# Side-chain swaps in a minibinder against a bacterial MmcQ/YjbR family protein

This site on a bacterial MmcQ/YjbR family DNA-binding protein mixes nonpolar and aromatic side chains with lysines and arginines. A binder had to cover the oily groups while accommodating the positive charges among them.

Target sequence: MRRDFSKTEALMTSLRALCANLPGSEEYVMVHHPAFRVGKKPFAIAGLADTREEPTLTINLGPMMQGELLDDPRFVRSPYIGRHGWVTVQAKALKKVELQRLVLDSWRRVASKKHLKERDGDGIEER

Starting binder, 64 residues: MSPYDRWFYALFKFYDVAKAKGLEDTPEFLKTRKESDDVMNGNLEDEEKGEIAAEILEKWLAKQ

Predicted complex (target, then binder):
Amino acid sequence: MRRDFSKTEALMTSLRALCANLPGSEEYVMVHHPAFRVGKKPFAIAGLADTREEPTLTINLGPMMQGELLDDPRFVRSPYIGRHGWVTVQAKALKKVELQRLVLDSWRRVASKKHLKERDGDGIEER
Amino acid sequence: MSPYDRWFYALFKFYDVAKAKGLEDTPEFLKTRKESDDVMNGNLEDEEKGEIAAEILEKWLAKQ
């Protein structure tokens, strides 16, 4: 029986609102977790902490930014995928602006050059 | 299933199977993990690296 992810609904509502402004983003289920992807690559995964099943956010910040962020005790190296720059944090530990920045940073790392240009609005044909 | 999702699925199974069978410290497990990780950290196109990295893990899984 799959874990009941209904406790992540508030987080998912926040992620839907944020991702509406991130080109190419779509909600899907990644290995039984609610998640968001761009260009067929995940960038935000919702989960539940082992203790008390608190909602968690898992995002891809890459090894350099991951290393810097892991000095903050709210963040842990993600299970299985932490070797690839992912970190996990309880959603309740994040202020709204922190959530927004982390999701954007993860999307920027994962998104294609096309999607990055769509968000940034750079006039590529001039170059 | 996209090649990137295929790799994630194989990776989760790879760790779960290795943990259940006590194989996490064996040379074959460690070599397989490194090979798959090196592909994903390399310079191939995303779809190509996901496919190759997944196949590496799936080959190990098939032996278990």

None of these binders was made or assayed, so all structures and binding effects are predictions.

The binder's first helix lay across target Met30, Val31, Pro42, Tyr80 and Ile81. Its second faced target Arg83 and His84, and its third reached target Lys40 and Lys41. Each variant was built on, and compared with, the working design, the best one up to that point.

## 1. D16L

Predicted affinity was lower with D16L. Binder Asp16, in the first helix, had hydrogen-bonded to target Tyr80, and the variant could not be placed reliably. Leucine's side chain cannot make that bond, which may explain the loss.

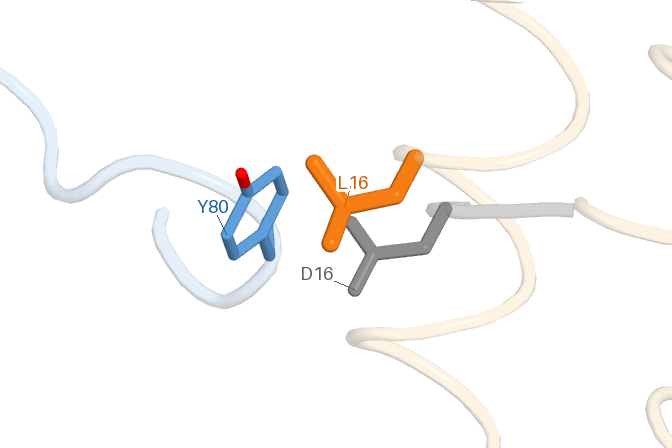
D16L beside target Tyr80, with the old side chain gray, the new one orange and target residues blue. These views use one predicted model apiece and draw its polar contacts as dashes; the text follows the consensus of the predictions, so the two can differ.

## 2. F8M, D37W and N41T

Together, F8M, D37W and N41T greatly underperformed in silico. Binder Phe8 had rested among target Met30, Pro42, Ile81 and Trp86. In the second helix, Asp37 had formed a salt bridge with target Arg83 and a hydrogen bond with His84, which binder Asn41 only grazed. No dependable complex emerged, and the three effects could not be separated.

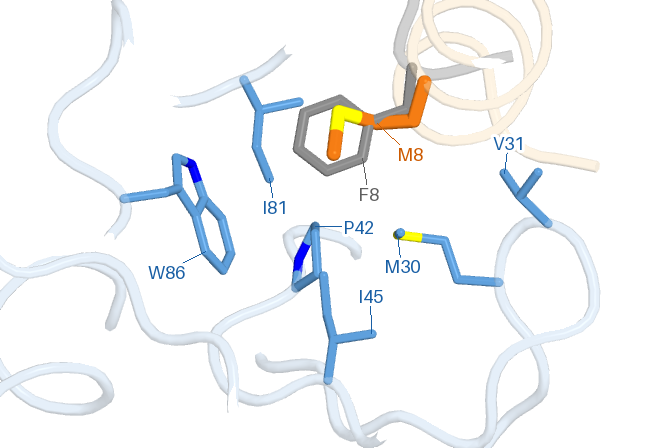
F8M among target Met30, Val31, Pro42, Ile81 and Trp86.

## 3. R33M and E47G

Computed binding went down sharply with R33M and E47G, and the binding mode became uncertain. Binder Arg33 had lain against target Arg83 despite their like charges, while Glu47 had paired with target Lys40. Glycine removes that salt bridge and tends to loosen helices, though either swap could have been responsible.

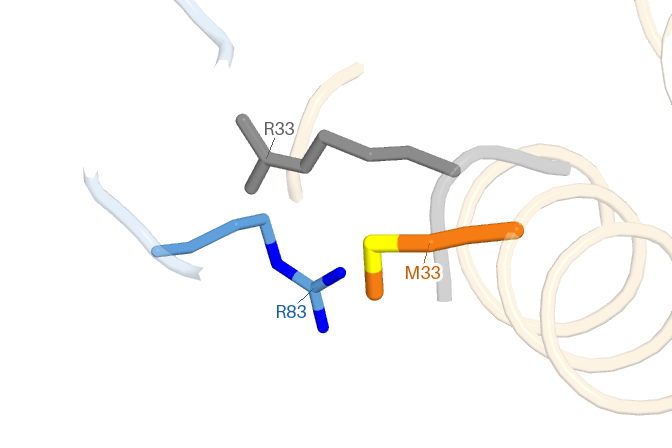
R33M beside target Arg83.

## 4. S2D

S2D left predicted affinity about unchanged. Like serine, the aspartate in the binder's opening loop touched target Lys40, and it added a salt bridge to target Arg37. Losses along the first helix, involving target Tyr28, Pro42 and Trp86, may have offset it.

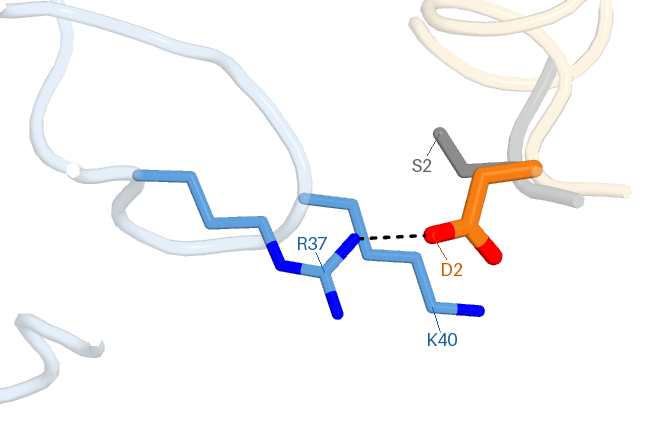
S2D with target Arg37 and Lys40.

## 5. F8Y

The F8Y variant was predicted to bind more tightly and became the working design. Its ring kept target Met30 and Ile81 but exchanged Pro42 and Trp86 for Val31. Binder Tyr4 left target Lys41 and gained Met30, while binder Trp7 and Leu11 reached target Ile81 and Tyr80, respectively. The added hydroxyl may have nudged the helix into a better fit.

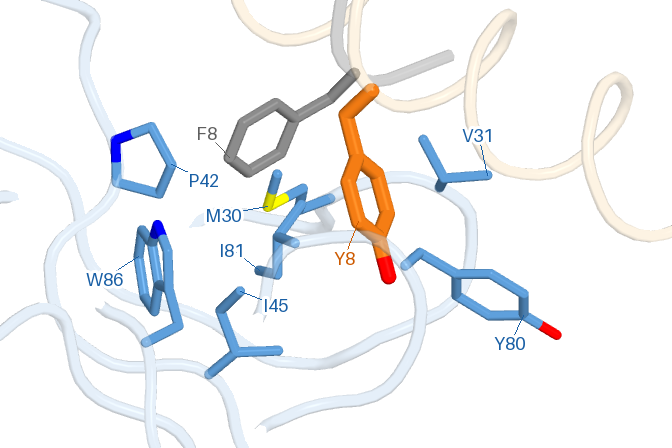
F8Y among target Met30, Val31, Pro42, Ile81 and Trp86.

## 6. Y4Q and R33K

With Y4Q and R33K, predicted affinity was much lower and no trustworthy complex was obtained. Binder Tyr4 had covered target Met30 and Pro42 and hydrogen-bonded to Trp86, a combined role for which glutamine lacks the ring. Lysine kept the charge facing target Arg83 but lost arginine's flat, stackable end. Either loss could have mattered.

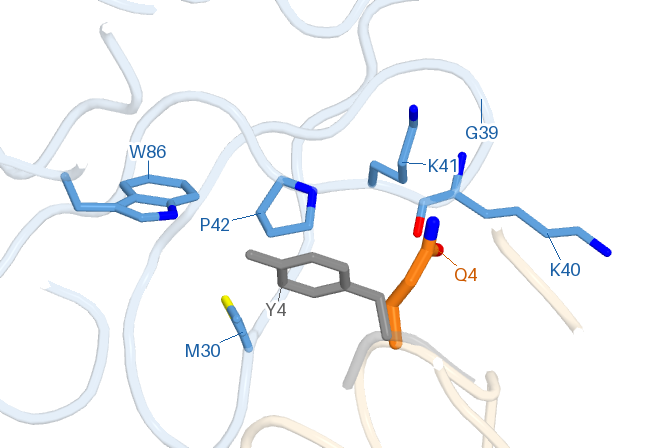
Y4Q, laid onto the earlier design's pose, near target Met30, Pro42 and Trp86.

## 7. S2E

Computed binding held roughly level with S2E. Binder Ser2 had only brushed target Lys40, whereas the longer glutamate formed a salt bridge with it. Binder Asp5 paired with target Arg37, but Tyr4 traded target Met30 and Pro42 for Lys41, so gains and losses may have cancelled.

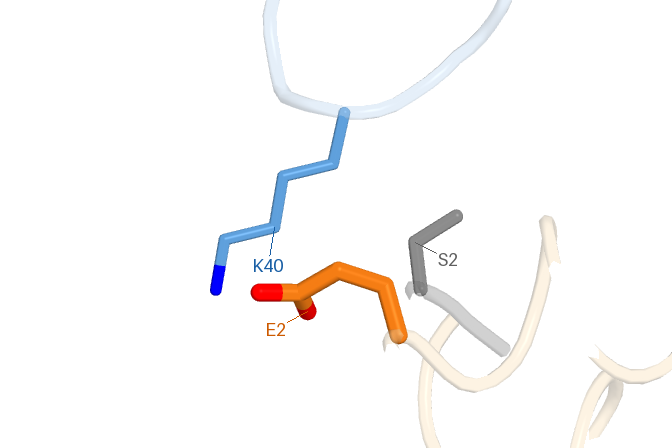
S2E beside target Lys40.

## 8. D37W

On its own, D37W was predicted to bind far more weakly, and the model settled on no clear arrangement. A bulky, neutral ring could not reproduce the aspartate's salt bridge to target Arg83 or accept a hydrogen bond from His84. That basic edge appeared to favor a small acid.

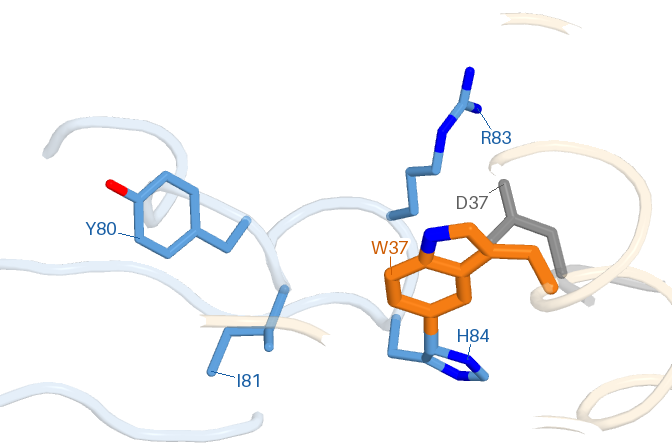
D37W near target Tyr80, Ile81, Arg83 and His84.

## 9. N41D

N41D underperformed in silico. Both side chains merely skimmed target His84, but binder Tyr4 lost target Met30 and binder Leu11 lost target Ile81. The local contacts did not explain this shift.

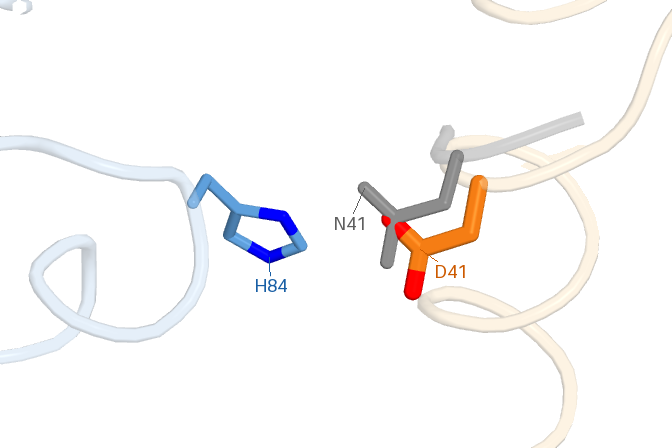
N41D near target His84.

## 10. F12M and D37W

Computed binding went down when F12M accompanied D37W. Binder Met12, in the first helix, touched target Tyr80 as phenylalanine had. Trp37 lay against target Ile81, Arg83 and His84 without the former polar bonds, and binder Trp7 lost His84. The drop was smaller than for D37W alone, suggesting that methionine partly compensated.

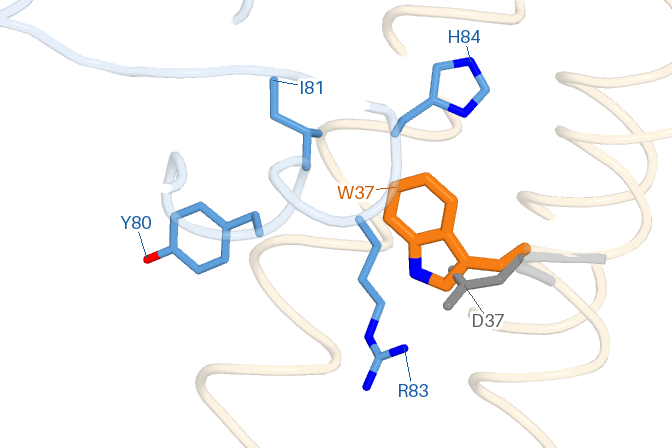
D37W near target Tyr80, Ile81, Arg83 and His84.

## 11. Y9W and Y15V

Pairing Y9W with Y15V gave far lower predicted affinity and an unresolved binding mode. In the first helix, binder Tyr9 had leaned on target Val31, and Tyr15 on target Tyr80. Tryptophan may have crowded its spot, or valine may have been too short to reach its partner.

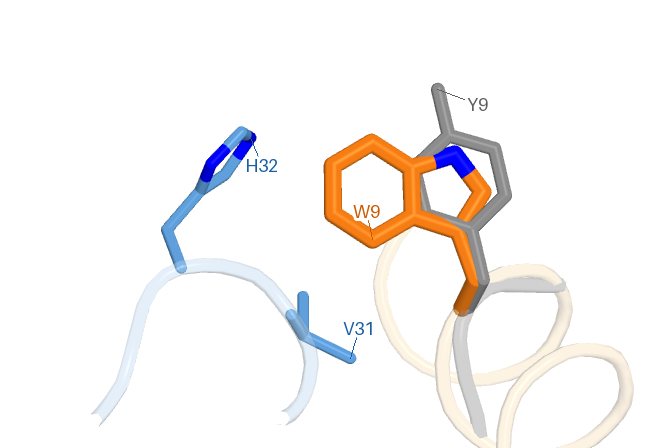
Y9W near target Val31 and His32.

## 12. Y8F, R33E and N41D

The combination of Y8F, R33E and N41D underperformed badly in silico, without a credible complex. Y8F undid the earlier gain beside target Met30, Val31 and Ile81, and N41D had already been unfavorable alone. Glutamate might have been expected to attract target Arg83, but its own effect was not isolated.

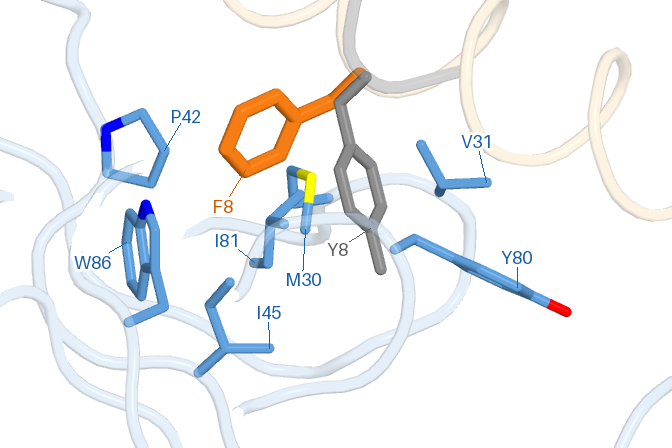
Y8F among target Met30, Val31, Pro42, Ile81 and Trp86.

## 13. S36E

S36E sent computed binding steeply down and left the binder's placement in doubt. Binder Ser36, in the second helix, had made no persistent contact with the target, so lost contacts offered no explanation. A larger acid next to binder Asp37 may have disturbed that part of the interface.

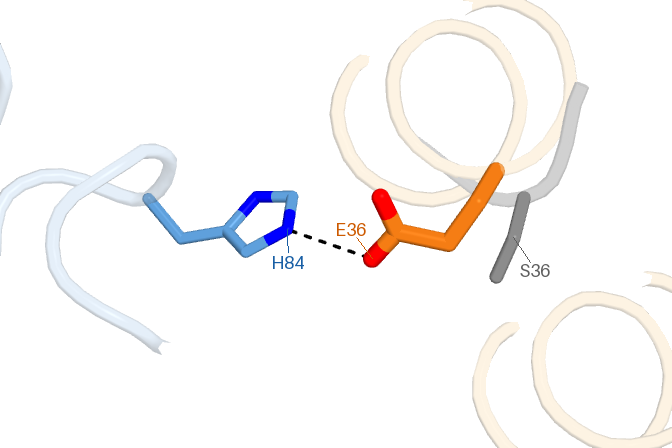
S36E near target His84.

## 14. S2E and F12M

Predicted affinity was much higher with S2E and F12M, and both were carried forward. Binder Glu2 settled against target Lys40, and Met12 spanned target Val31 and Tyr80, where phenylalanine had touched only Tyr80. Binder Tyr4 regained target Lys41, and Asp16 drew against target Tyr80. Since S2E alone had been neutral, the gain probably came from the flexible methionine, possibly in concert with Glu2.

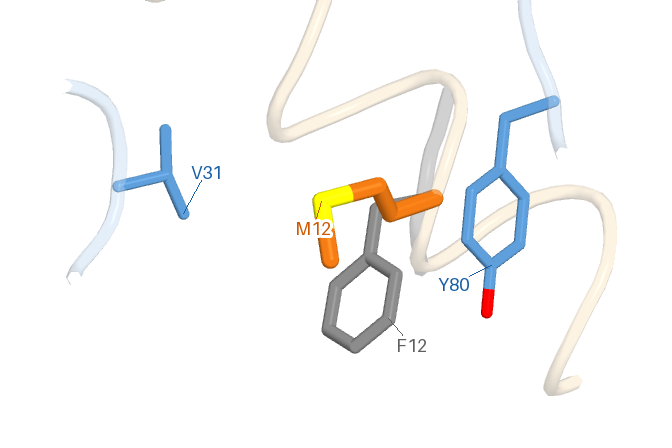
F12M with target Val31 and Tyr80.

## 15. D16N

D16N performed about equally in silico and was not kept. Asparagine preserved the hydrogen bond to target Tyr80, and binder Tyr8 gained contact with that ring. Taken with D16L, this suggested that the position needed a hydrogen-bonding group but not a charge.

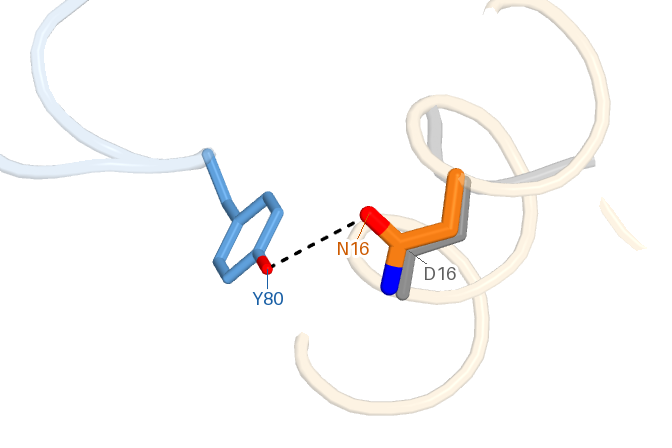
D16N beside target Tyr80.

## 16. Y8V, D16N and E51K

A variant bearing Y8V, D16N and E51K was predicted to bind more tightly, and all three swaps were kept. The smaller binder Val8 held target Met30 and Ile81 but released Val31. Binder Tyr4 moved from target Met30 onto Trp86, Asp5 took up Met30, and Trp7 and Leu11 lost target Ile81. Asn16 still bonded to target Tyr80, while neither residue at binder position 51 engaged the target steadily. Repacking around valine was a plausible cause, but the credit could not be assigned.

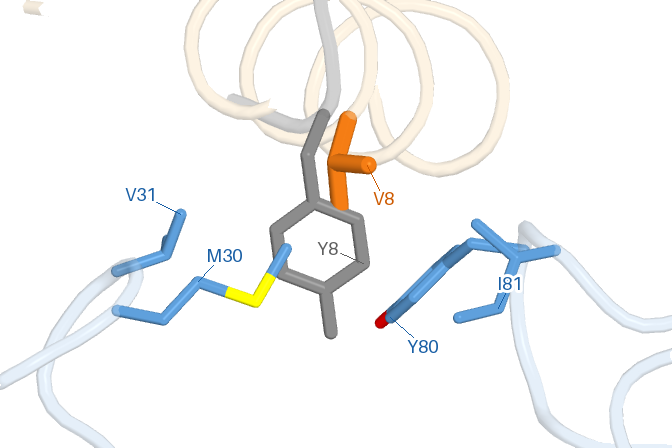
Y8V among target Met30, Val31, Tyr80 and Ile81.

## The final design

The best design overall was variant 16, carrying S2E, Y8V, F12M, D16N and E51K. Its interface was modelled with confidence, and its predicted affinity was far higher than at the start.

Final binder: MEPYDRWVYALMKFYNVAKAKGLEDTPEFLKTRKESDDVMNGNLEDEEKGKIAAEILEKWLAKQ

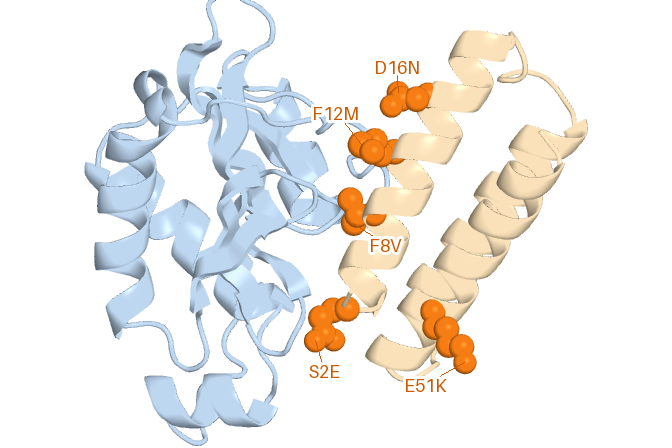
The final complex, with the target pale blue, the binder pale orange and side chains that differ from the start as orange spheres.

## What the predictions favor

The predictions favored a first helix that covered the target's nonpolar surface. Binder position 8 took tyrosine or, alongside other swaps, valine against target Met30 and Ile81, so a ring was not essential. Methionine at 12, paired with Glu2, bridged target Val31 and Tyr80. Binder Tyr4 lay against target Pro42 and Trp86, Tyr9 against Val31, and Leu11 and Tyr15 against Tyr80.

Around this core, the favored side chains were mostly polar: aspartate or asparagine at binder position 16 for target Tyr80, and aspartate at 37 for target Arg83 and His84. Binder Asp5 bonded to target Tyr28, and Asp46 to target Lys41.

The models argued against leucine at binder position 16, tryptophan at 37, glutamate at 36 and aspartate at 41. An acid at 2 brought no clear benefit alone. Variants replacing binder Tyr4, Tyr9, Tyr15, Arg33 or Glu47 all fared poorly, but each carried other swaps, so keeping those residues is a precaution rather than a demonstrated need.